The target is an ArnR1-like winged helix-turn-helix domain-containing protein from Acidilobus: MEQVLSRSPPRSRLKIYYDVLKSIADENGRARFSHVLSSANLPYDRFIMYLSELEEKGFIIEERGNDGNYLVLTEKGMNFYRELRRMDYFLRGFGLSL

The starting binder is an antibody Fv: VH: QVQLQESGPGLVKPSETLSLTCTVSGFSVSDSLLHWVRQAPGKGLEWLGVIFPGGGTSYNTPFTSRLTISVDTSKNQFSLKLSSVTAADTAVYYCARADSIELEHWGQGTLVTVSS VL: EIVLTQSPDFQSVTPKEKVTITCRASQSVENLLHWYQQKPDQSPKLLIKHASILESGIPSRFSGSGSGTDFTLTINSLEAEDAATYYCQQGLQLPLTFGQGTKLEIK

Binder residues are marked heavy or light, and numbering is sequential along each chain. The site combines a helical surface, bearing target F33, L37, Y44 and I48, with target R32 in a loop and target G68 and N69 in a strand. At the start, heavy L33, F52 and I101 and light L94 cover the hydrophobic residues, while heavy D99 pairs with target R32.

All structures are modeled, and all binding outcomes are predicted from them rather than measured. Each round is compared with the baseline, the best design up to that point.

Round 1 tests light L96N, and the predicted verdict is destabilizing for binding. The leucine, in CDR-L3, only grazes target Y44, yet with asparagine the binder cannot be placed reliably on the target. So faint a contact explains little, although the leucine may help support the neighboring loops. The starting design remains the baseline.

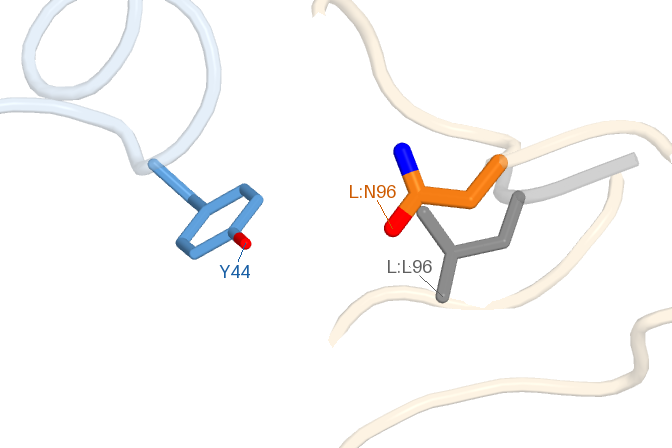
Light L96N near target Y44, with the old side chain in gray, the new one in orange and target residues in blue. Here and below, any dashes link polar atoms that lie close in one sampled model; only those that persist from model to model count as bonds in the text.

Round 2 tests light G91F, and there is reason to expect weaker binding. This CDR-L3 glycine hydrogen-bonds to target Y44 through its backbone, and the variant yields no dependable complex. A phenyl ring may not fit where the main chain runs so close to the target. Glycine stays.

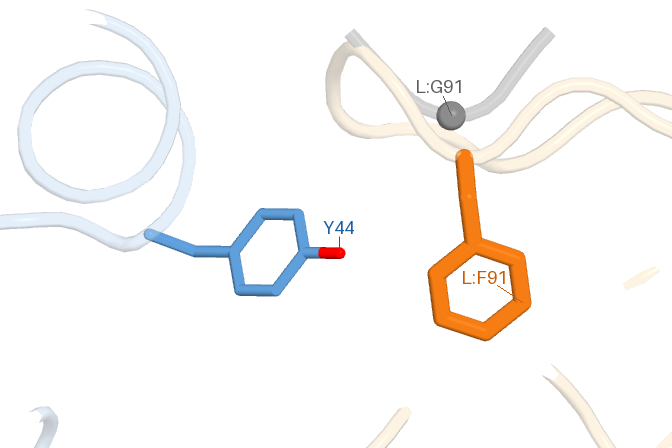
Light G91F beside target Y44.

In round 3, heavy R97S compromises predicted affinity. The CDR-H3 arginine lies near target R32, so removing its positive charge might seem helpful, but the serine variant has no well-defined binding position. The contacts do not explain this result, and the baseline keeps arginine.

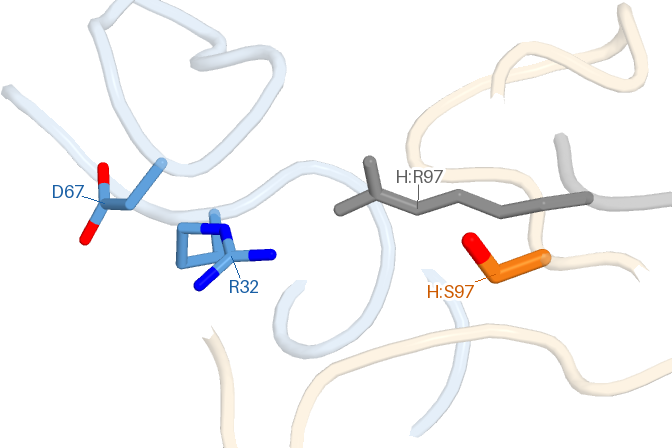
Heavy R97S with target R32 and D67.

Round 4 tests heavy L33V, which is detrimental as far as modeled binding goes. The leucine in CDR-H1 rests against target L37 and Y44, whereas valine leaves the arrangement of the complex uncertain. Valine is also hydrophobic, but it is shorter and branches nearer the backbone, so it may fail to reach this patch. The swap is dropped.

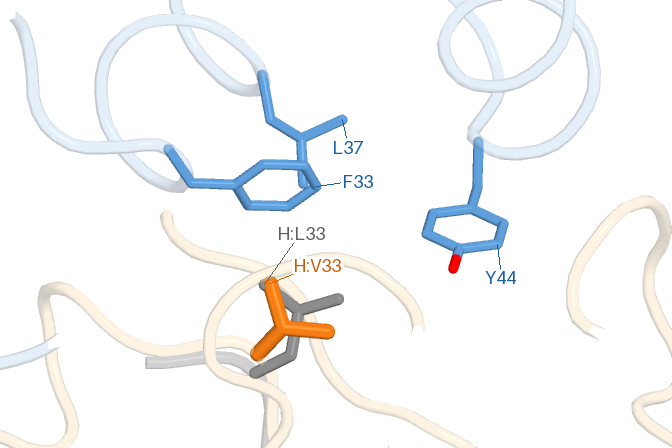
Heavy L33V with target F33, L37 and Y44.

Round 5 combines heavy G56V and heavy S100V, under which interaction with the target is predicted to be disfavored. In the baseline, the CDR-H2 glycine brushes target E2, and the CDR-H3 serine lies against target F33 and N69. The variant cannot be positioned with confidence. Either valine could crowd its loop, but their effects cannot be separated, and neither is kept.

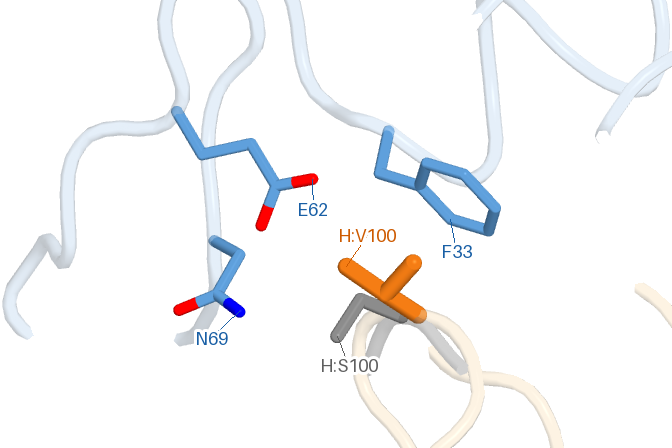
Heavy S100V with target F33, E62 and N69.

Round 6 tests heavy A98Q, and the computed verdict is strongly stabilizing for binding. Alanine at this CDR-H3 position makes no lasting contact. Glutamine reaches target Y44, lying against it and forming a hydrogen bond, which plausibly suits a residue with both a ring and a hydroxyl.

The surrounding interface also shifts. Heavy L33 gains contact with target F33, heavy I101 meets target L51, and heavy E102 approaches the like charge of target E62. Heavy E104 loses its salt bridge to target R64, and hydrogen bonds disappear between light E30 and target S52 and between light G91 and target Y44. This variant becomes the baseline.

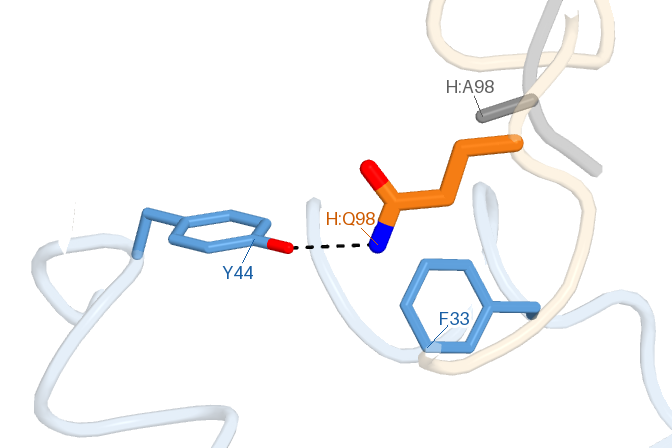
Heavy A98Q with target F33 and Y44.

Round 7 tests heavy D99E, which is expected to make binding weaker. The CDR-H3 aspartate forms a salt bridge with target R32 and a hydrogen bond to the backbone of target N69. Glutamate still touches target G68 and N69 but loses those polar links, although heavy S100 gains a hydrogen bond to target E62. Since the charge is unchanged, the extra length probably misplaces the carboxylate. Aspartate is retained.

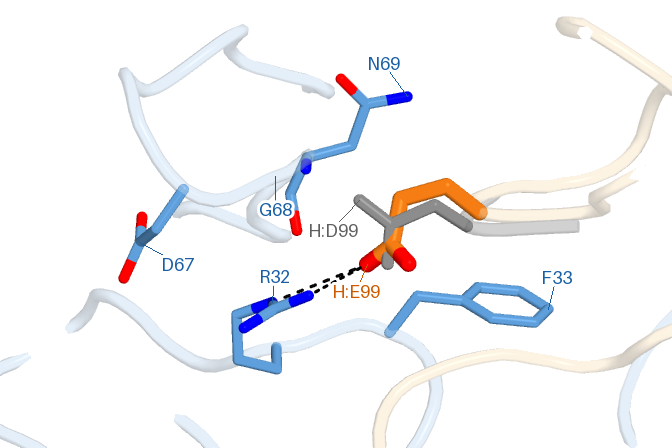
Heavy D99E with target R32, G68 and N69.

In round 8, heavy D31Y severely compromises predicted affinity. In this baseline, the CDR-H1 aspartate pairs with the charge of target R32, and its backbone hydrogen-bonds to target S34. No trustworthy model of the tyrosine variant's complex emerges, so the cause is uncertain, but the bulky ring may be hard to accommodate here. The baseline is unchanged.

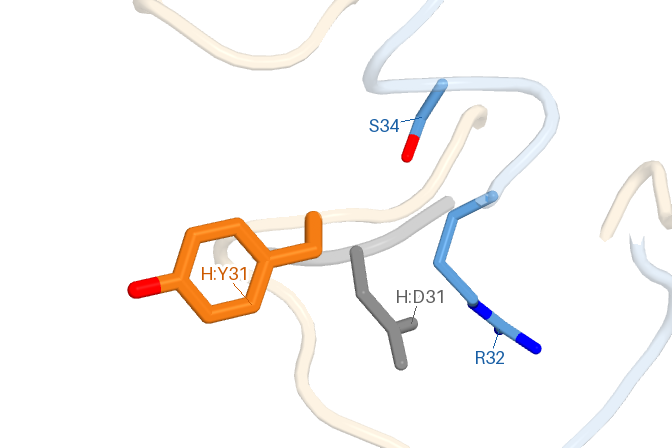
Heavy D31Y laid onto the earlier design's pose, with target R32 and S34.

Round 9 tests light E30R, which is beneficial for modeled binding. The CDR-L1 glutamate only skims target M49 and S52. Arginine lies along target S52, hydrogen-bonds to it and forms a salt bridge with target E56, suggesting that a long, positive side chain suits this acidic stretch of helix. Light H50 also gains a hydrogen bond to target E62, and light L92 meets target M49. The swap joins heavy A98Q in the baseline.

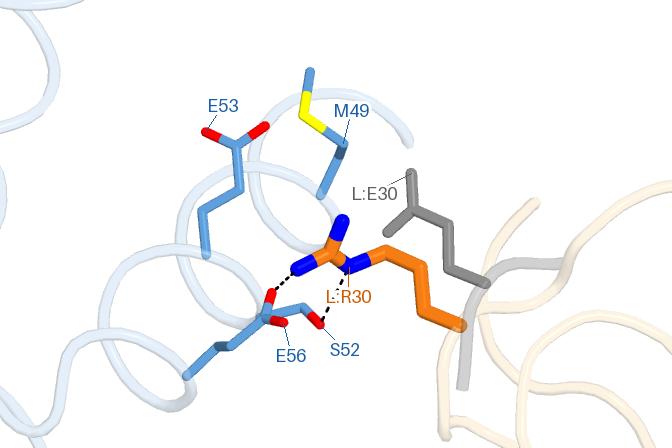
Light E30R with target M49, S52, E53 and E56.

Round 10 tests light L94D, under which interaction is predicted to be strongly disfavored. The CDR-L3 leucine covers target Y44 and makes a backbone hydrogen bond to target D45. Aspartate preserves that bond but gives up the packing and sets a negative charge beside target D45. Packing also lapses between heavy Q98 and target Y44 and between light L92 and target M49. Repulsion and lost hydrophobic contact probably both contribute, and leucine stays.

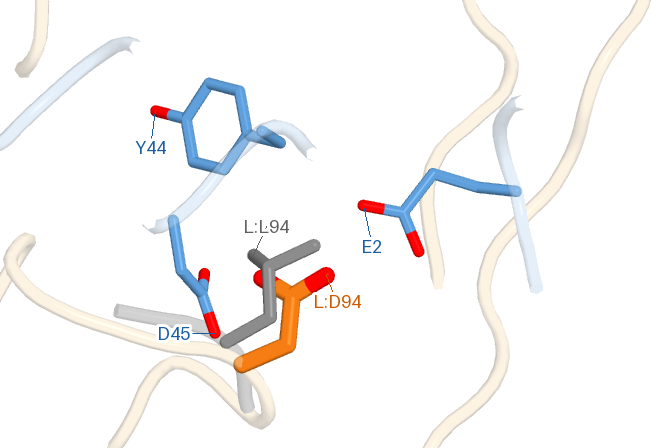
Light L94D with target E2, Y44 and D45.

Round 11 combines heavy L33D and light Q93N, and the predicted verdict is strongly destabilizing for binding. Heavy L33 now sits against target F33, L37 and Y44, while light Q93 in CDR-L3 contacts target D45. The variant finds no reliable placement. Burying a carboxylate in the hydrophobic patch is a plausible cost, but the shorter light-chain amide could also matter. Both swaps are discarded.

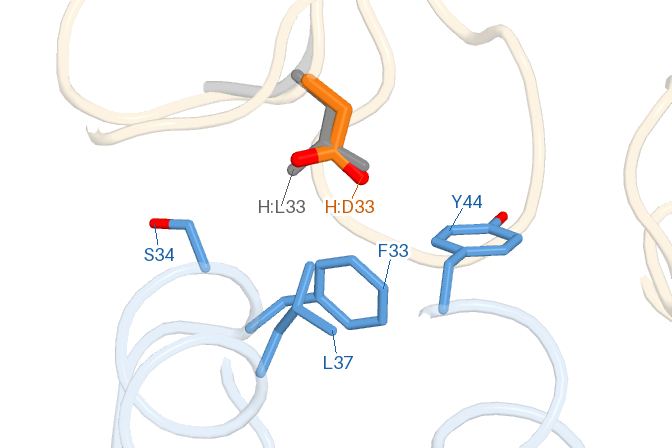
Heavy L33D laid onto the earlier design's pose, with target F33, L37 and Y44.

Round 12 tests heavy L33W, and there is reason to expect much weaker binding. Leucine fits against target F33, L37 and Y44, but with tryptophan the binding geometry is unresolved. The indole may be too large for the space. Together with the valine result, this suggests that shape matters here as well as hydrophobicity. The baseline keeps leucine.

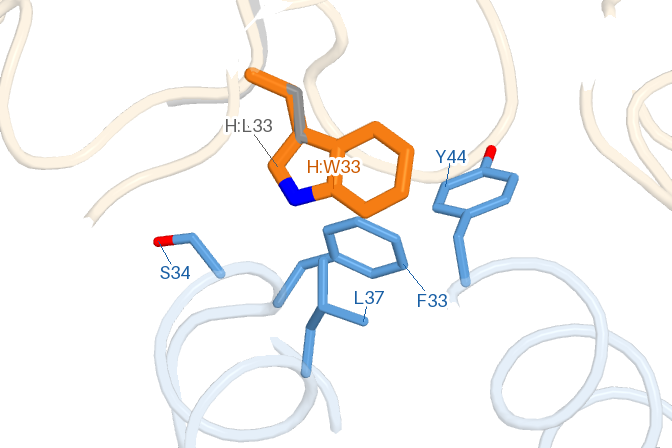
Heavy L33W laid onto the earlier design's pose, with target F33, L37 and Y44.

In round 13, heavy D99I greatly compromises computed affinity. Isoleucine touches target N69 but cannot reproduce the aspartate's hydrogen bond to that residue's backbone or its salt bridge with target R32. Heavy F52, Q98 and I101 also lose packing against target L37, Y44 and L51, respectively. New polar links from heavy S100 to target E62 and from heavy E104 to target R64 apparently do not compensate. The swap is dropped.

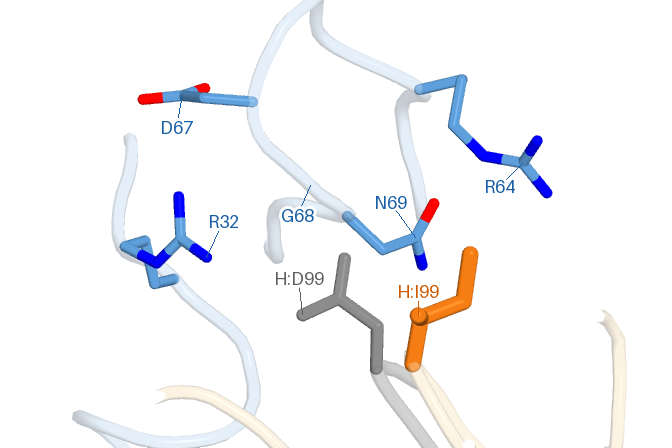
Heavy D99I with target R32, R64, G68 and N69.

Round 14 combines heavy D31G and heavy S100P, a pair that is about neutral as far as predicted binding goes. In the current baseline, heavy D31 shows only its backbone hydrogen bond to target S34, which glycine preserves. Proline keeps the serine's contact with target N69 and extends to target F33 and E62.

Heavy D99 gains hydrogen bonding to target N69, and heavy E104 pairs with target R64, but heavy F52 and Q98 lose packing against target L37 and Y44, respectively. These changes may offset one another. The tolerance of glycine in this pair suggests that bulk, more than lost charge, is the difficulty with heavy D31Y. Neither swap is carried forward.

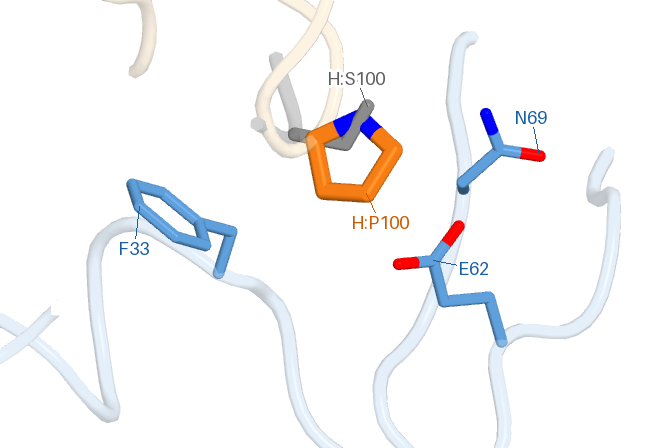
Heavy S100P with target F33, E62 and N69.

Round 15 combines heavy S100P and light Q93R, under which interaction is predicted to be essentially unaffected. Proline again spans target F33, E62 and N69. The arginine contacts target D45 as glutamine does, without forming a salt bridge, so a nearby opposite charge does not guarantee pairing. Heavy D99 adds hydrogen bonding to target N69 and heavy I101 meets target F33, while heavy Q98 loses packing against target Y44. The baseline stands.

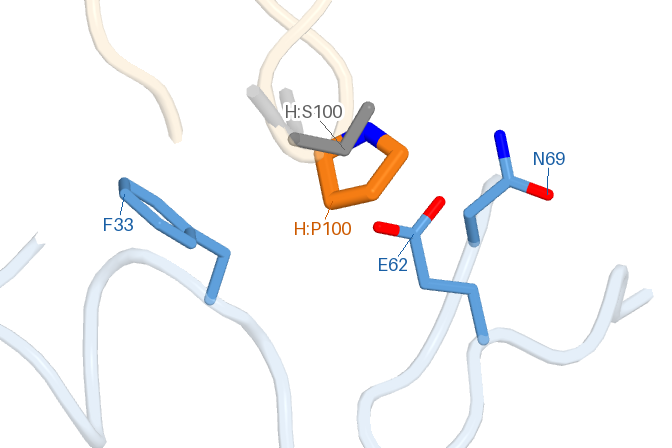
Heavy S100P beside target F33, E62 and N69.

Round 16 tests heavy L33S, and the computed verdict is strongly destabilizing for binding. Where leucine engages target F33, L37 and Y44, serine makes only a glancing contact with target L37. Heavy F52 also loses contact with target L37, although heavy I101 picks up target F33. A small polar side chain probably leaves the hydrophobic patch underfilled. Leucine is retained.

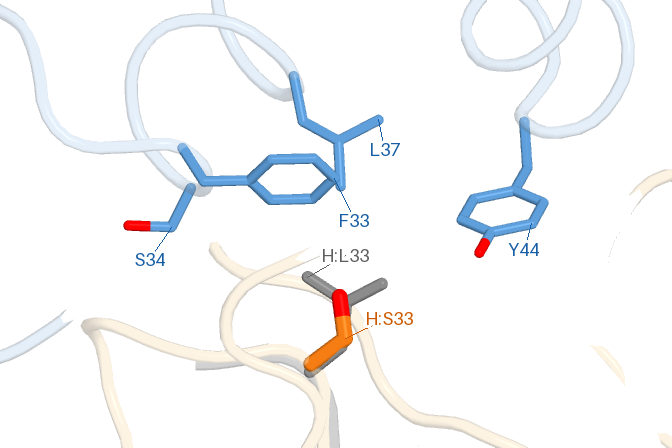
Heavy L33S with target F33, L37 and Y44.

Round 17 combines heavy I101R and light L92Y, and there is reason to expect stronger binding. In CDR-H3, isoleucine contacts only target L51, whereas arginine runs along target F33, I48 and L51 and forms salt bridges with target E55 and E62. Its aliphatic stem and charged tip appear well matched to a hydrophobic surface bordered by acids. In CDR-L3, the tyrosine trades the leucine's contact with target M49 for target I48.

Heavy D99 and S100 gain hydrogen bonds to target N69 and E62, respectively. Heavy E104 and light R30 lose theirs to target N69 and S52, and heavy Q98 loses packing against target Y44. Neither swap is tested alone, so the predicted gain belongs to the pair, and both enter the baseline.

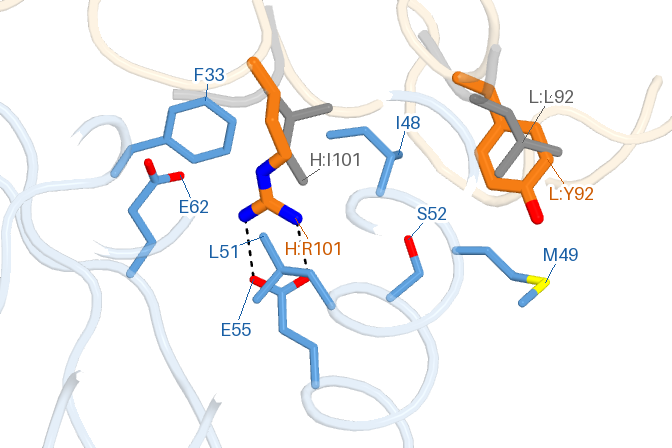
Heavy I101R and light L92Y with target F33, I48, M49, L51, E55 and E62.

The best design overall carries heavy A98Q, heavy I101R, light E30R and light L92Y. It is predicted to bind far better than the start, and its interface is modeled with confidence.

Its sequence is: VH: QVQLQESGPGLVKPSETLSLTCTVSGFSVSDSLLHWVRQAPGKGLEWLGVIFPGGGTSYNTPFTSRLTISVDTSKNQFSLKLSSVTAADTAVYYCARQDSRELEHWGQGTLVTVSS VL: EIVLTQSPDFQSVTPKEKVTITCRASQSVRNLLHWYQQKPDQSPKLLIKHASILESGIPSRFSGSGSGTDFTLTINSLEAEDAATYYCQQGYQLPLTFGQGTKLEIK

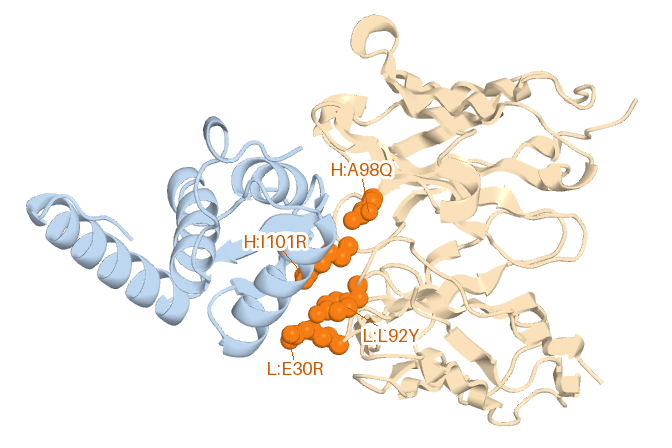
The whole final complex, with the target in pale blue, the binder in pale orange and side chains that differ from the start as orange spheres.

The predictions favor a binder that closely covers target F33, L37 and Y44. Leucine is preferred at heavy position 33 over valine, serine or tryptophan, and at light position 94 over aspartate. Glutamine at heavy position 98 adds a hydrogen bond to target Y44 and gives the largest predicted gain. Around this center, the models favor well-placed complementary charges: aspartate at heavy position 99 for target R32 and N69, arginine at light position 30 for target E56, and arginine at heavy position 101 for target E55 and E62, the last supported only together with light Y92.

The predictions argue against an acid beside target D45, a longer or nonpolar replacement for heavy D99, and aromatic bulk at light G91 or heavy D31. They also favor keeping heavy R97 and light L96, although their contacts do not show why.